Client: A tyrosine beside a histidine-bearing loop marks this site on Neisseria single-stranded DNA-binding protein. My binder is a nanobody, with both chains numbered sequentially.

Target: MPYLNRIEVMGNLGKDPELRYLANQTPVTTISLAYTEKWRDKATNEPRERIEWFTVVLYGKQAETVCRYMKKGDCLWVAGKMQSRRYGHHGVEKTVYEIIAGEMQIIHTKQQGETAAGLDYL

Starting nanobody: EVQLVESGGGLVQPGRSLTLSCAASGFTFRVSIMGWYRQAPGKQRELVALIDNGDAAYADSVKGRFTISRDNAKNSIYLQMNSLRPEDTALYYCAKRRPPEEATEEDDAEYWGQGTQVTVSS

The predicted pose of the binder on its target:
């Protein structure tokens, strides 16, 4: 039976990533990516904007890399699968949707304002 | 040091209302998923309500009567309990919940408060 589940998103981090560990010591981070569409309204010629937020879960070395090199506002490309899950406990539940990253690429990072002394001579 | 401090419990007559409060410290509150649990004598602790950002879910037994809310400026969550019944008598706990990628049925919350007693009796 053929099937396909693939999503690609390029967007900006909504917050600084934080590294966490599962019980089996697998690194994990959950990030929010803002996908922004911009256009001009045909009738009014006003600039228009729509932002869609995606929750992305990264595991292993990808999680470590994102947490090491990226901050809020930095741009990341991800590809993976869209996954839903029930979240809650004993009849108090909601459905959440997440992108489970298989591939990623850091597109842009903002340079942090720290003198060269910050390497070893802060 | 994560701290969760509940207040607002007491003895009330059936049909009355009560508001519980929980003050939180020691973690990034605004991005955390929070919950109210209760434990009646001789029964297992049960999740009553959870809040994820502004999105809430409730146990069927309290739906329409209880409302969970949060105030990020005060690092607090609340439980408004209306139309109280004797069956609502329990020790009520505030909890910081594990995020969806970490939670299991047996281990769904990271930190617990000490609890506040609610007794609904004539």
């Amino acid at each position: 039976m053929p099937y396909l589940n693939r999503i690609e998103v390029m967007g900006n981090l909504g917050k600084d990533p934080e590294l966490r560990y599962l019980a089996n010591q697998t690194p994990v981070t959950t990030i929010s990516l803002a996908y922004t569409e911009k256009w001009r309204d045909k009738a009014t010629n006003e600039p228009r904007e729509r932002i869609e937020w995606f929750t992305v879960v990264l595991y292993g070395k990808q999680a470590e890399t994102v947490c090491r090199y990226m901050k809020k506002g930095d741009c990341l490309w991800v590809a993976g699968k869209m996954q839903s899950r029930r979240y809650g406990h004993h009849g108090v539940e909601k459905t959440v949707y997440e992108i489970i990253a298989g591939e990623m690429q850091i597109i842009h990072t903002k340079q942090q304002g720290e003198t060269a002394a910050g390497l070893d001579y802060l | 040091e994560v701290q969760l401090v509940e207040s607002g419990g007491g003895l009330v007559q059936p049909g009355r209302s009560l508001t519980l409060s929980c003050a939180a410290s020691g973690f990034t509150f605004r991005v955390s998923i929070m919950g109210w649990y209760r434990q009646a004598p001789g029964k297992q602790r049960e999740l009553v309500a959870l809040i994820d950002n502004g999105d809430a879910a409730y146990a069927d037994s309290v739906k329409g009567r209880f409302t969970i809310s949060r105030d990020n400026a005060k690092n607090s969550i609340y439980l408004q309990m209306n139309s109280l019944r004797p069956e609502d008598t329990a020790l009520y706990y505030c909890a910081k919940r594990r995020p969806p990628e970490e939670a299991t049925e047996e281990d769904d919350a990271e930190y617990w408060g000490q609890g506040t007693q609610v007794t609904v009796s004539s």

Consultant: That tyrosine is the target's Y87, contacted by the binder's I33, R97, R98 and P100. All structures and outcomes here are computed, with no experimental support.

Client: How does a trial combining V31D, I33Y, A59F and D108Y fare?

Consultant: It underperforms the start in silico. Originally, I33 rests on target Y87 and D108 on H89, while V31 and A59 graze target K15 and V92. The variant has no reliable pose, and no single substitution can be blamed.

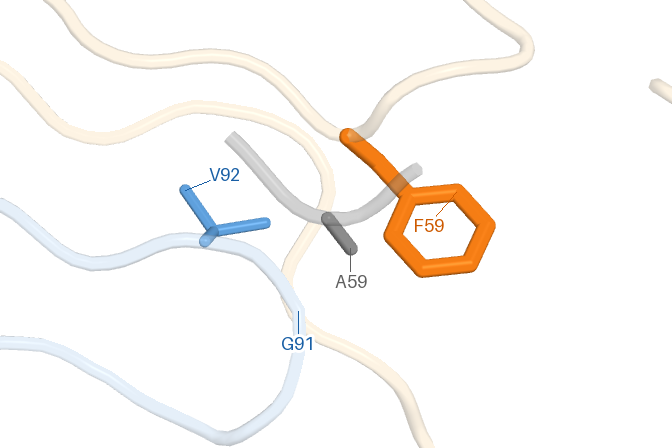
A59F near target G91 and V92, with the old side chain gray, the new orange and target residues blue. Here and below, any dashes link polar atoms that lie close in one sampled model; the description keeps to bonds found in a majority of the models.

Client: What about A57M in CDR2?

Consultant: It is predicted to bind more weakly. Alanine only brushes target V92 and E93, and the methionine variant cannot be placed confidently. A longer side chain may crowd that edge.

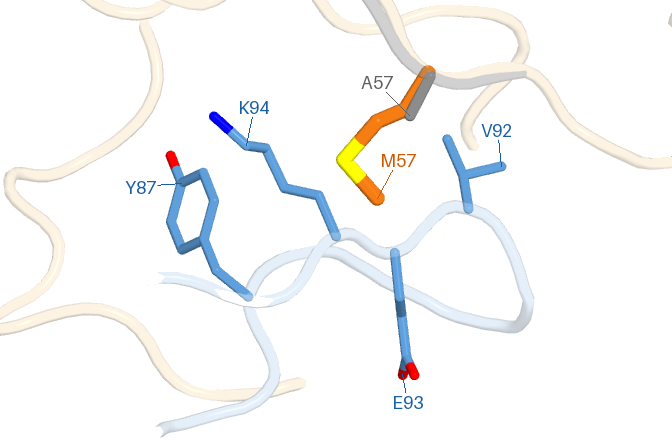
A57M laid onto the earlier pose, near target Y87, V92, E93 and K94.

Client: And D108T in CDR3?

Consultant: That is expected to be a weaker binder. Aspartate lies against target H89, but without a dependable pose for threonine, the contacts do not explain the loss.

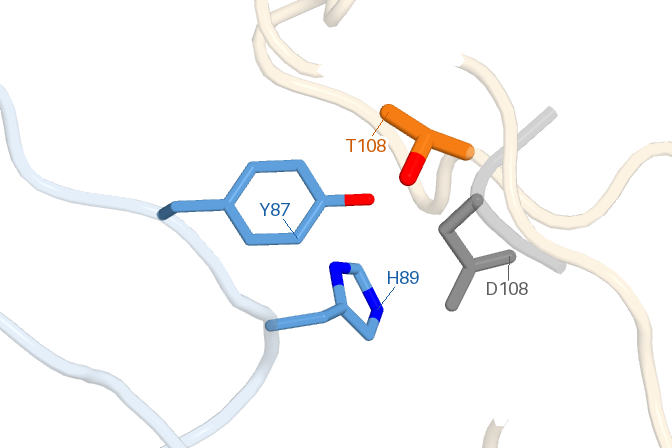
D108T beside target Y87 and H89.

Client: What does P100N do?

Consultant: It is predicted to impair binding. Proline sits against target Y87 and V96 and makes a backbone hydrogen bond to R85. Asparagine's placement is uncertain, but a short polar side chain plausibly covers that hydrophobic patch poorly.

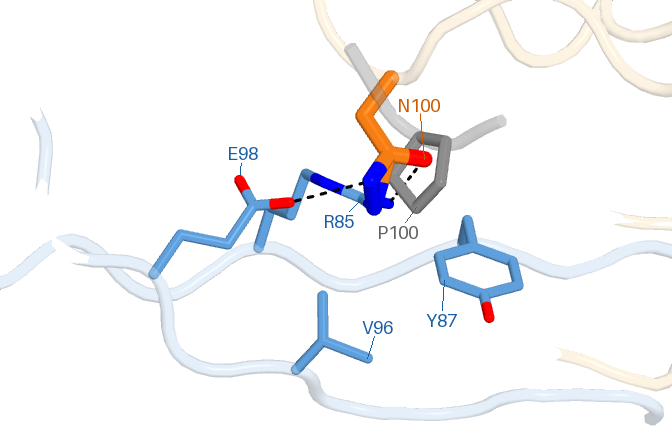
P100N among target R85, Y87, V96 and E98.

Client: How about I33D in CDR1?

Consultant: It underperforms in silico. Isoleucine offers target Y87 a nonpolar surface. No trustworthy pose emerges with aspartate, perhaps because burying a charge against the ring is costly.

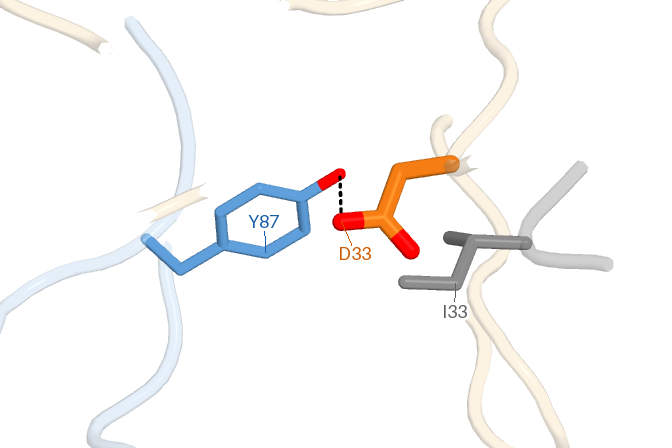
I33D beside target Y87.

Client: Suppose A57R comes with E101D?

Consultant: The pair is predicted to bind more weakly. Binder E101 forms a salt bridge with target R20 and a hydrogen bond with T30. Aspartate might fall short, or arginine might crowd target V92, but the variant's contacts are unresolved.

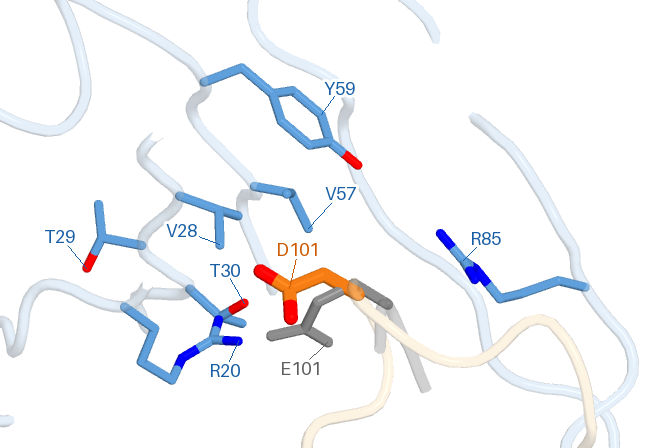
E101D laid onto the earlier pose, near target R20, T30 and V57.

Client: And reversing a charge with R97E?

Consultant: A weaker binder is expected. Arginine hydrogen-bonds to target Y87 and the G88 backbone. Glutamate yields no convincing pose; a negative charge may be unwelcome beside this loop.

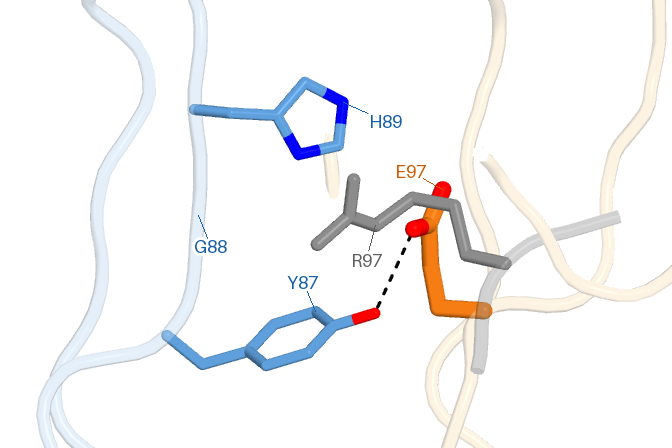
R97E near target Y87, G88 and H89.

Client: What of I33F, P99Y, E101S and E105T together?

Consultant: They underperform in silico. The original residues reach target Y87, R20, T30 and H89, with P99 making only glancing contact. The new arrangement is uncertain, so the cause stays open.

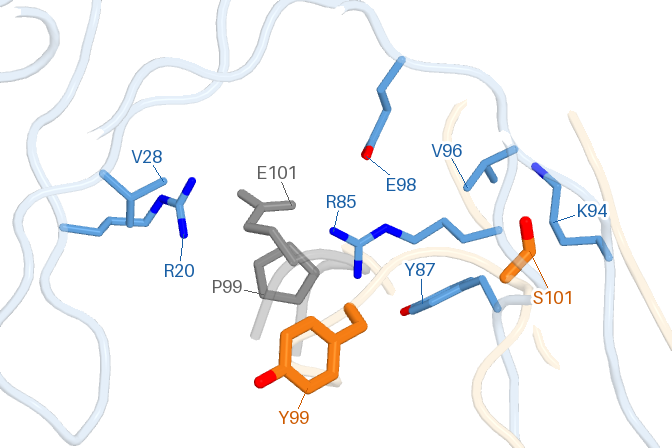
E101S and P99Y laid onto the earlier pose, near target R20, R85 and Y87.

Client: How do V31I, R97M, E101W and D108P do?

Consultant: This set is predicted to impair binding. It removes three charged side chains that contact target Y87, R20 and H89, and leaves no credible pose. Their effects cannot be separated.

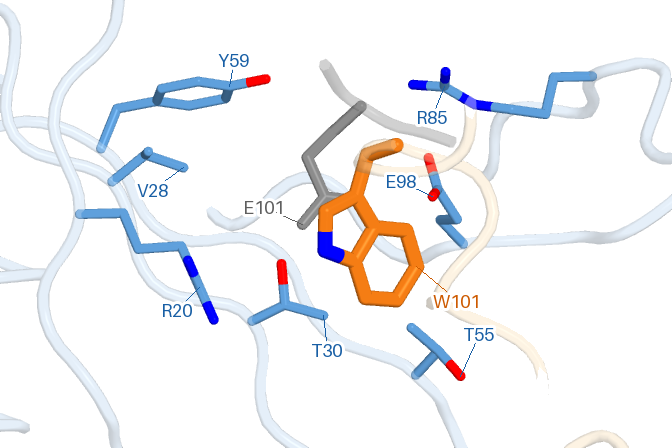
E101W near target R20, T30, Y59 and R85.

Client: And D55S, R98W, P99E and E101D?

Consultant: They are predicted to bind more weakly, so the start remains the incumbent. Serine cannot keep binder D55's salt bridge to target K94, but with the variant's position unsettled, any of the four could be responsible.

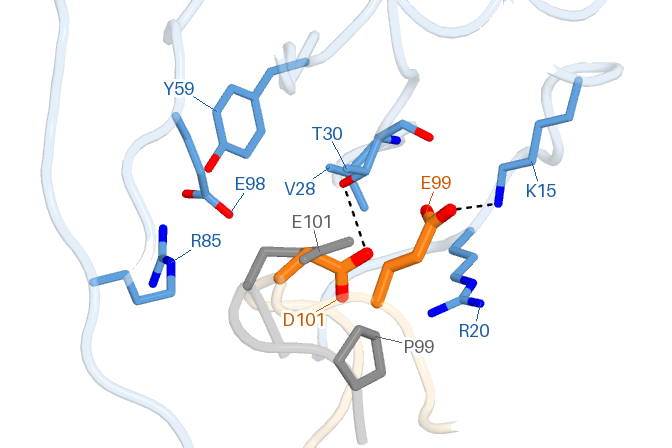
E101D and P99E near target R20, T30 and R85.

Client: What happens with V31F and E106D?

Consultant: This variant is predicted to bind far more tightly and becomes the incumbent. Where valine scarcely reaches target K15, phenylalanine nestles against G14, K15, S32 and W53. Binder A57 and E101 gain packing on target V92 and V57 respectively, while D108 leaves H89. Position 106 has no stable contact before or after, so the ring filling that patch is the likelier cause, though it is not tested alone.

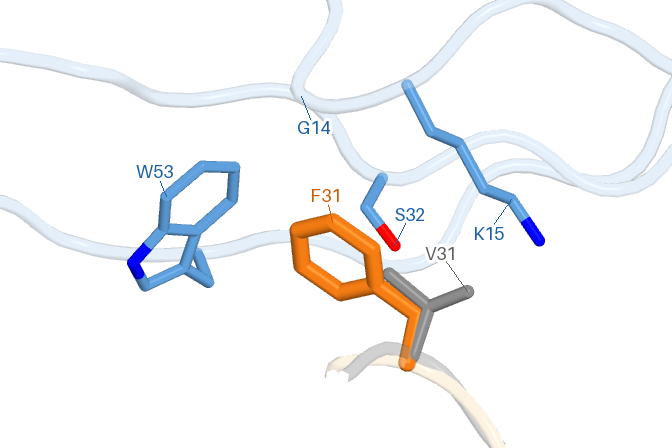
V31F, with the old binder laid onto the new pose, among target G14, K15, S32 and W53.

Client: From there, what about R98W and P100W?

Consultant: They underperform badly in silico. In the incumbent, R98's backbone bonds to target Y87, and P100 fits against R85, Y87 and V96. The variant lacks a reliable pose; two tryptophans may simply be too bulky.

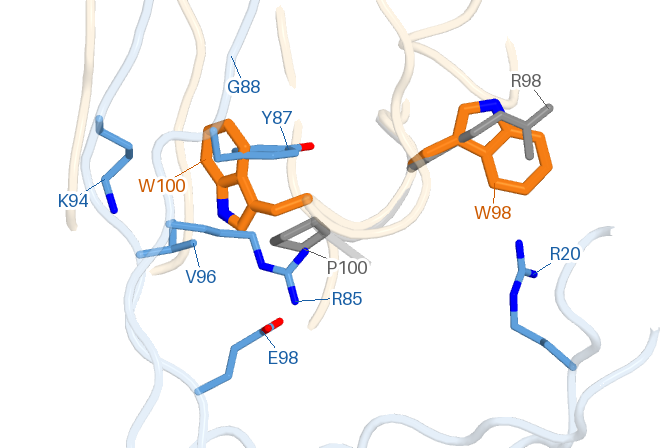
P100W and R98W laid onto the earlier pose, near target R20, R85, Y87 and V96.

Client: And D55G, R98L, E101S and D108Y?

Consultant: Together they are predicted to improve binding, and all four carry forward. Leucine packs against target R20, where arginine put like charges together. Serine replaces a glutamate close to target E98, hydrogen-bonding to E98 and R85 while still touching V57. Glycine gives up most contact with target K94, and position 108 has no steady partner in this model. Relief of charge repulsion is a reasonable inference, but no substitution is isolated.

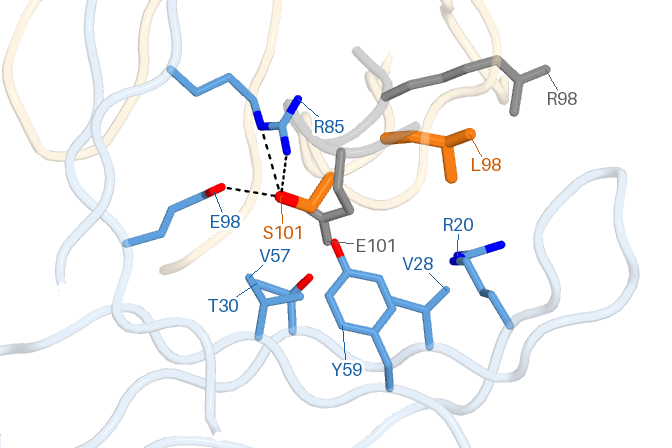
E101S and R98L near target R20, V57, R85 and E98.

Client: How does a trial of T28D, D52V, A57E and P100D turn out?

Consultant: It is expected to be a much weaker binder. The incumbent's D52 forms a salt bridge with target K94 and a hydrogen bond with Y87, both impossible for valine's side chain. Binder T28, A57 and P100 lean on target K15, K94 and the R85/Y87 pair, respectively. No dependable pose shows which change matters most.

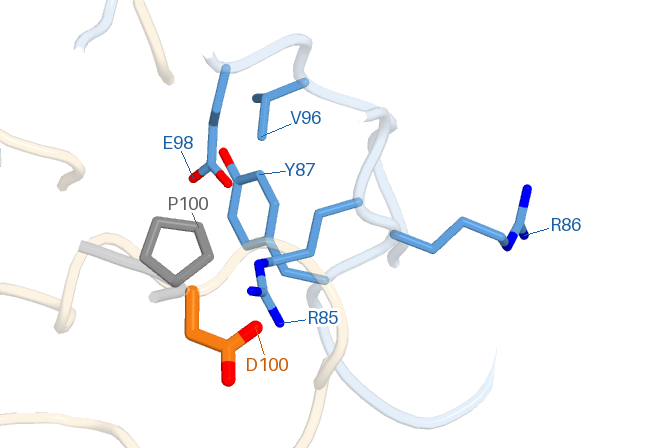
P100D laid onto the earlier pose, near target R85, Y87, V96 and E98.

Client: What about R97M alone?

Consultant: It outperforms the incumbent in silico and replaces it. By now arginine only skims target Y87 and G88, and methionine likewise just grazes Y87. The gains lie in the framework: Y37 packs and hydrogen-bonds with target H89, and L47 makes a backbone hydrogen bond to H90. Meanwhile, binder D52 loses its bond to Y87, and A57 and L98 lose packing on K94 and R20. Removing an underused charge may let the target's loop settle against the framework.

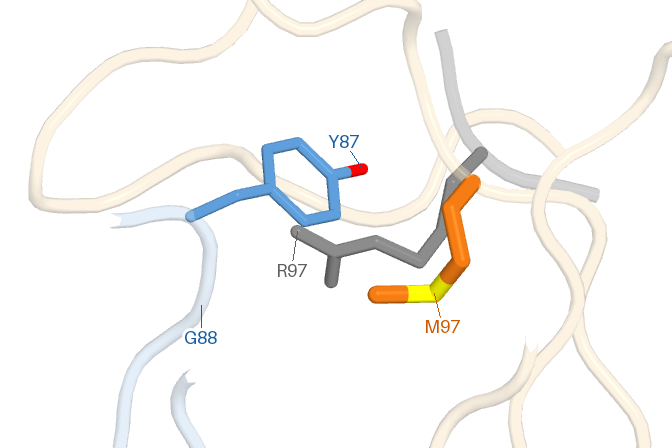
R97M beside target Y87 and G88.

Client: And P100Q with Y108H?

Consultant: Predicted binding is essentially unchanged, so the incumbent stays. Glutamine keeps proline's packing on target R85, Y87 and V96, though not E98. Binder Y108 now lies against target Y87, G88 and H89 and bonds to the G88 backbone, all of which histidine reproduces. Binder A103 also gains contact with Y87. The largely preserved contacts probably explain the tie.

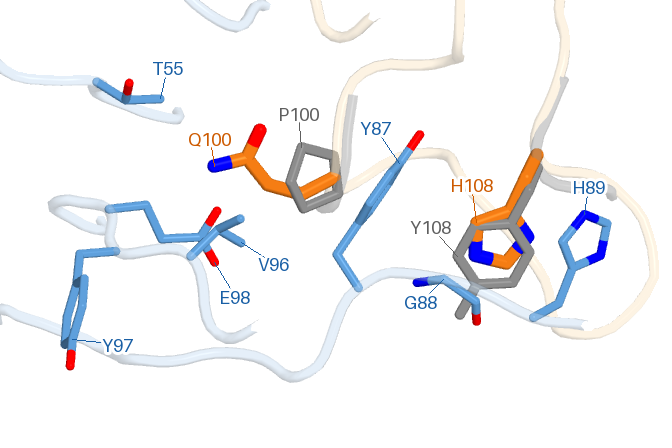
P100Q and Y108H near target Y87, G88, H89 and V96.

Client: Which design is best overall?

Consultant: The one carrying V31F, D55G, R97M, R98L, E101S, E106D and D108Y. It has a confidently modelled interface and is predicted to bind far more tightly than the start.

Its sequence: EVQLVESGGGLVQPGRSLTLSCAASGFTFRFSIMGWYRQAPGKQRELVALIDNGGAAYADSVKGRFTISRDNAKNSIYLQMNSLRPEDTALYYCAKMLPPSEATEDDYAEYWGQGTQVTVSS

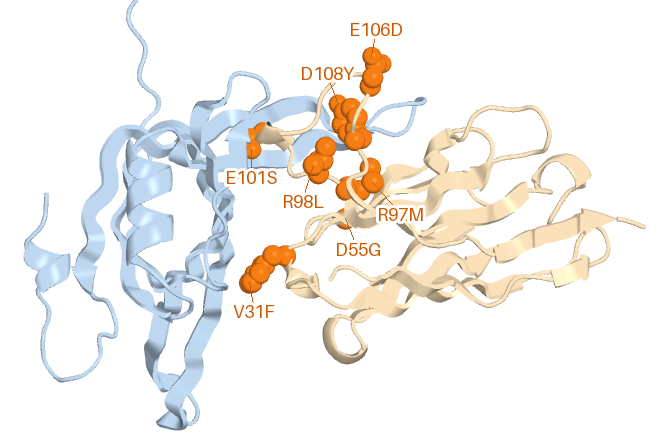
The final complex, with the target pale blue, the binder pale orange and side chains differing from the start as orange spheres.

Client: So what does this target want from a binder?

Consultant: The predictions favor surrounding target Y87 with nonpolar surface from binder I33, L50, P100 and Y108; glutamine at 100 and histidine at 108 are tolerated together. They favor an aromatic ring at 31 against target K15 and W53, and framework Y37 and L47 against the histidine loop. Acids suit positions with a basic partner: binder D52 with target K94, and E102 and E110 with R20.

In CDR3, they favor uncharged residues at 97 and 98 and a small hydrogen-bonding one at 101, although context matters, since R97M and E101S also appear in losing combinations. They argue against acids at 33 and 97, methionine at 57, asparagine at 100 and threonine at 108, and, less certainly, against tryptophan at 98 or 100 and losing the acid at 52.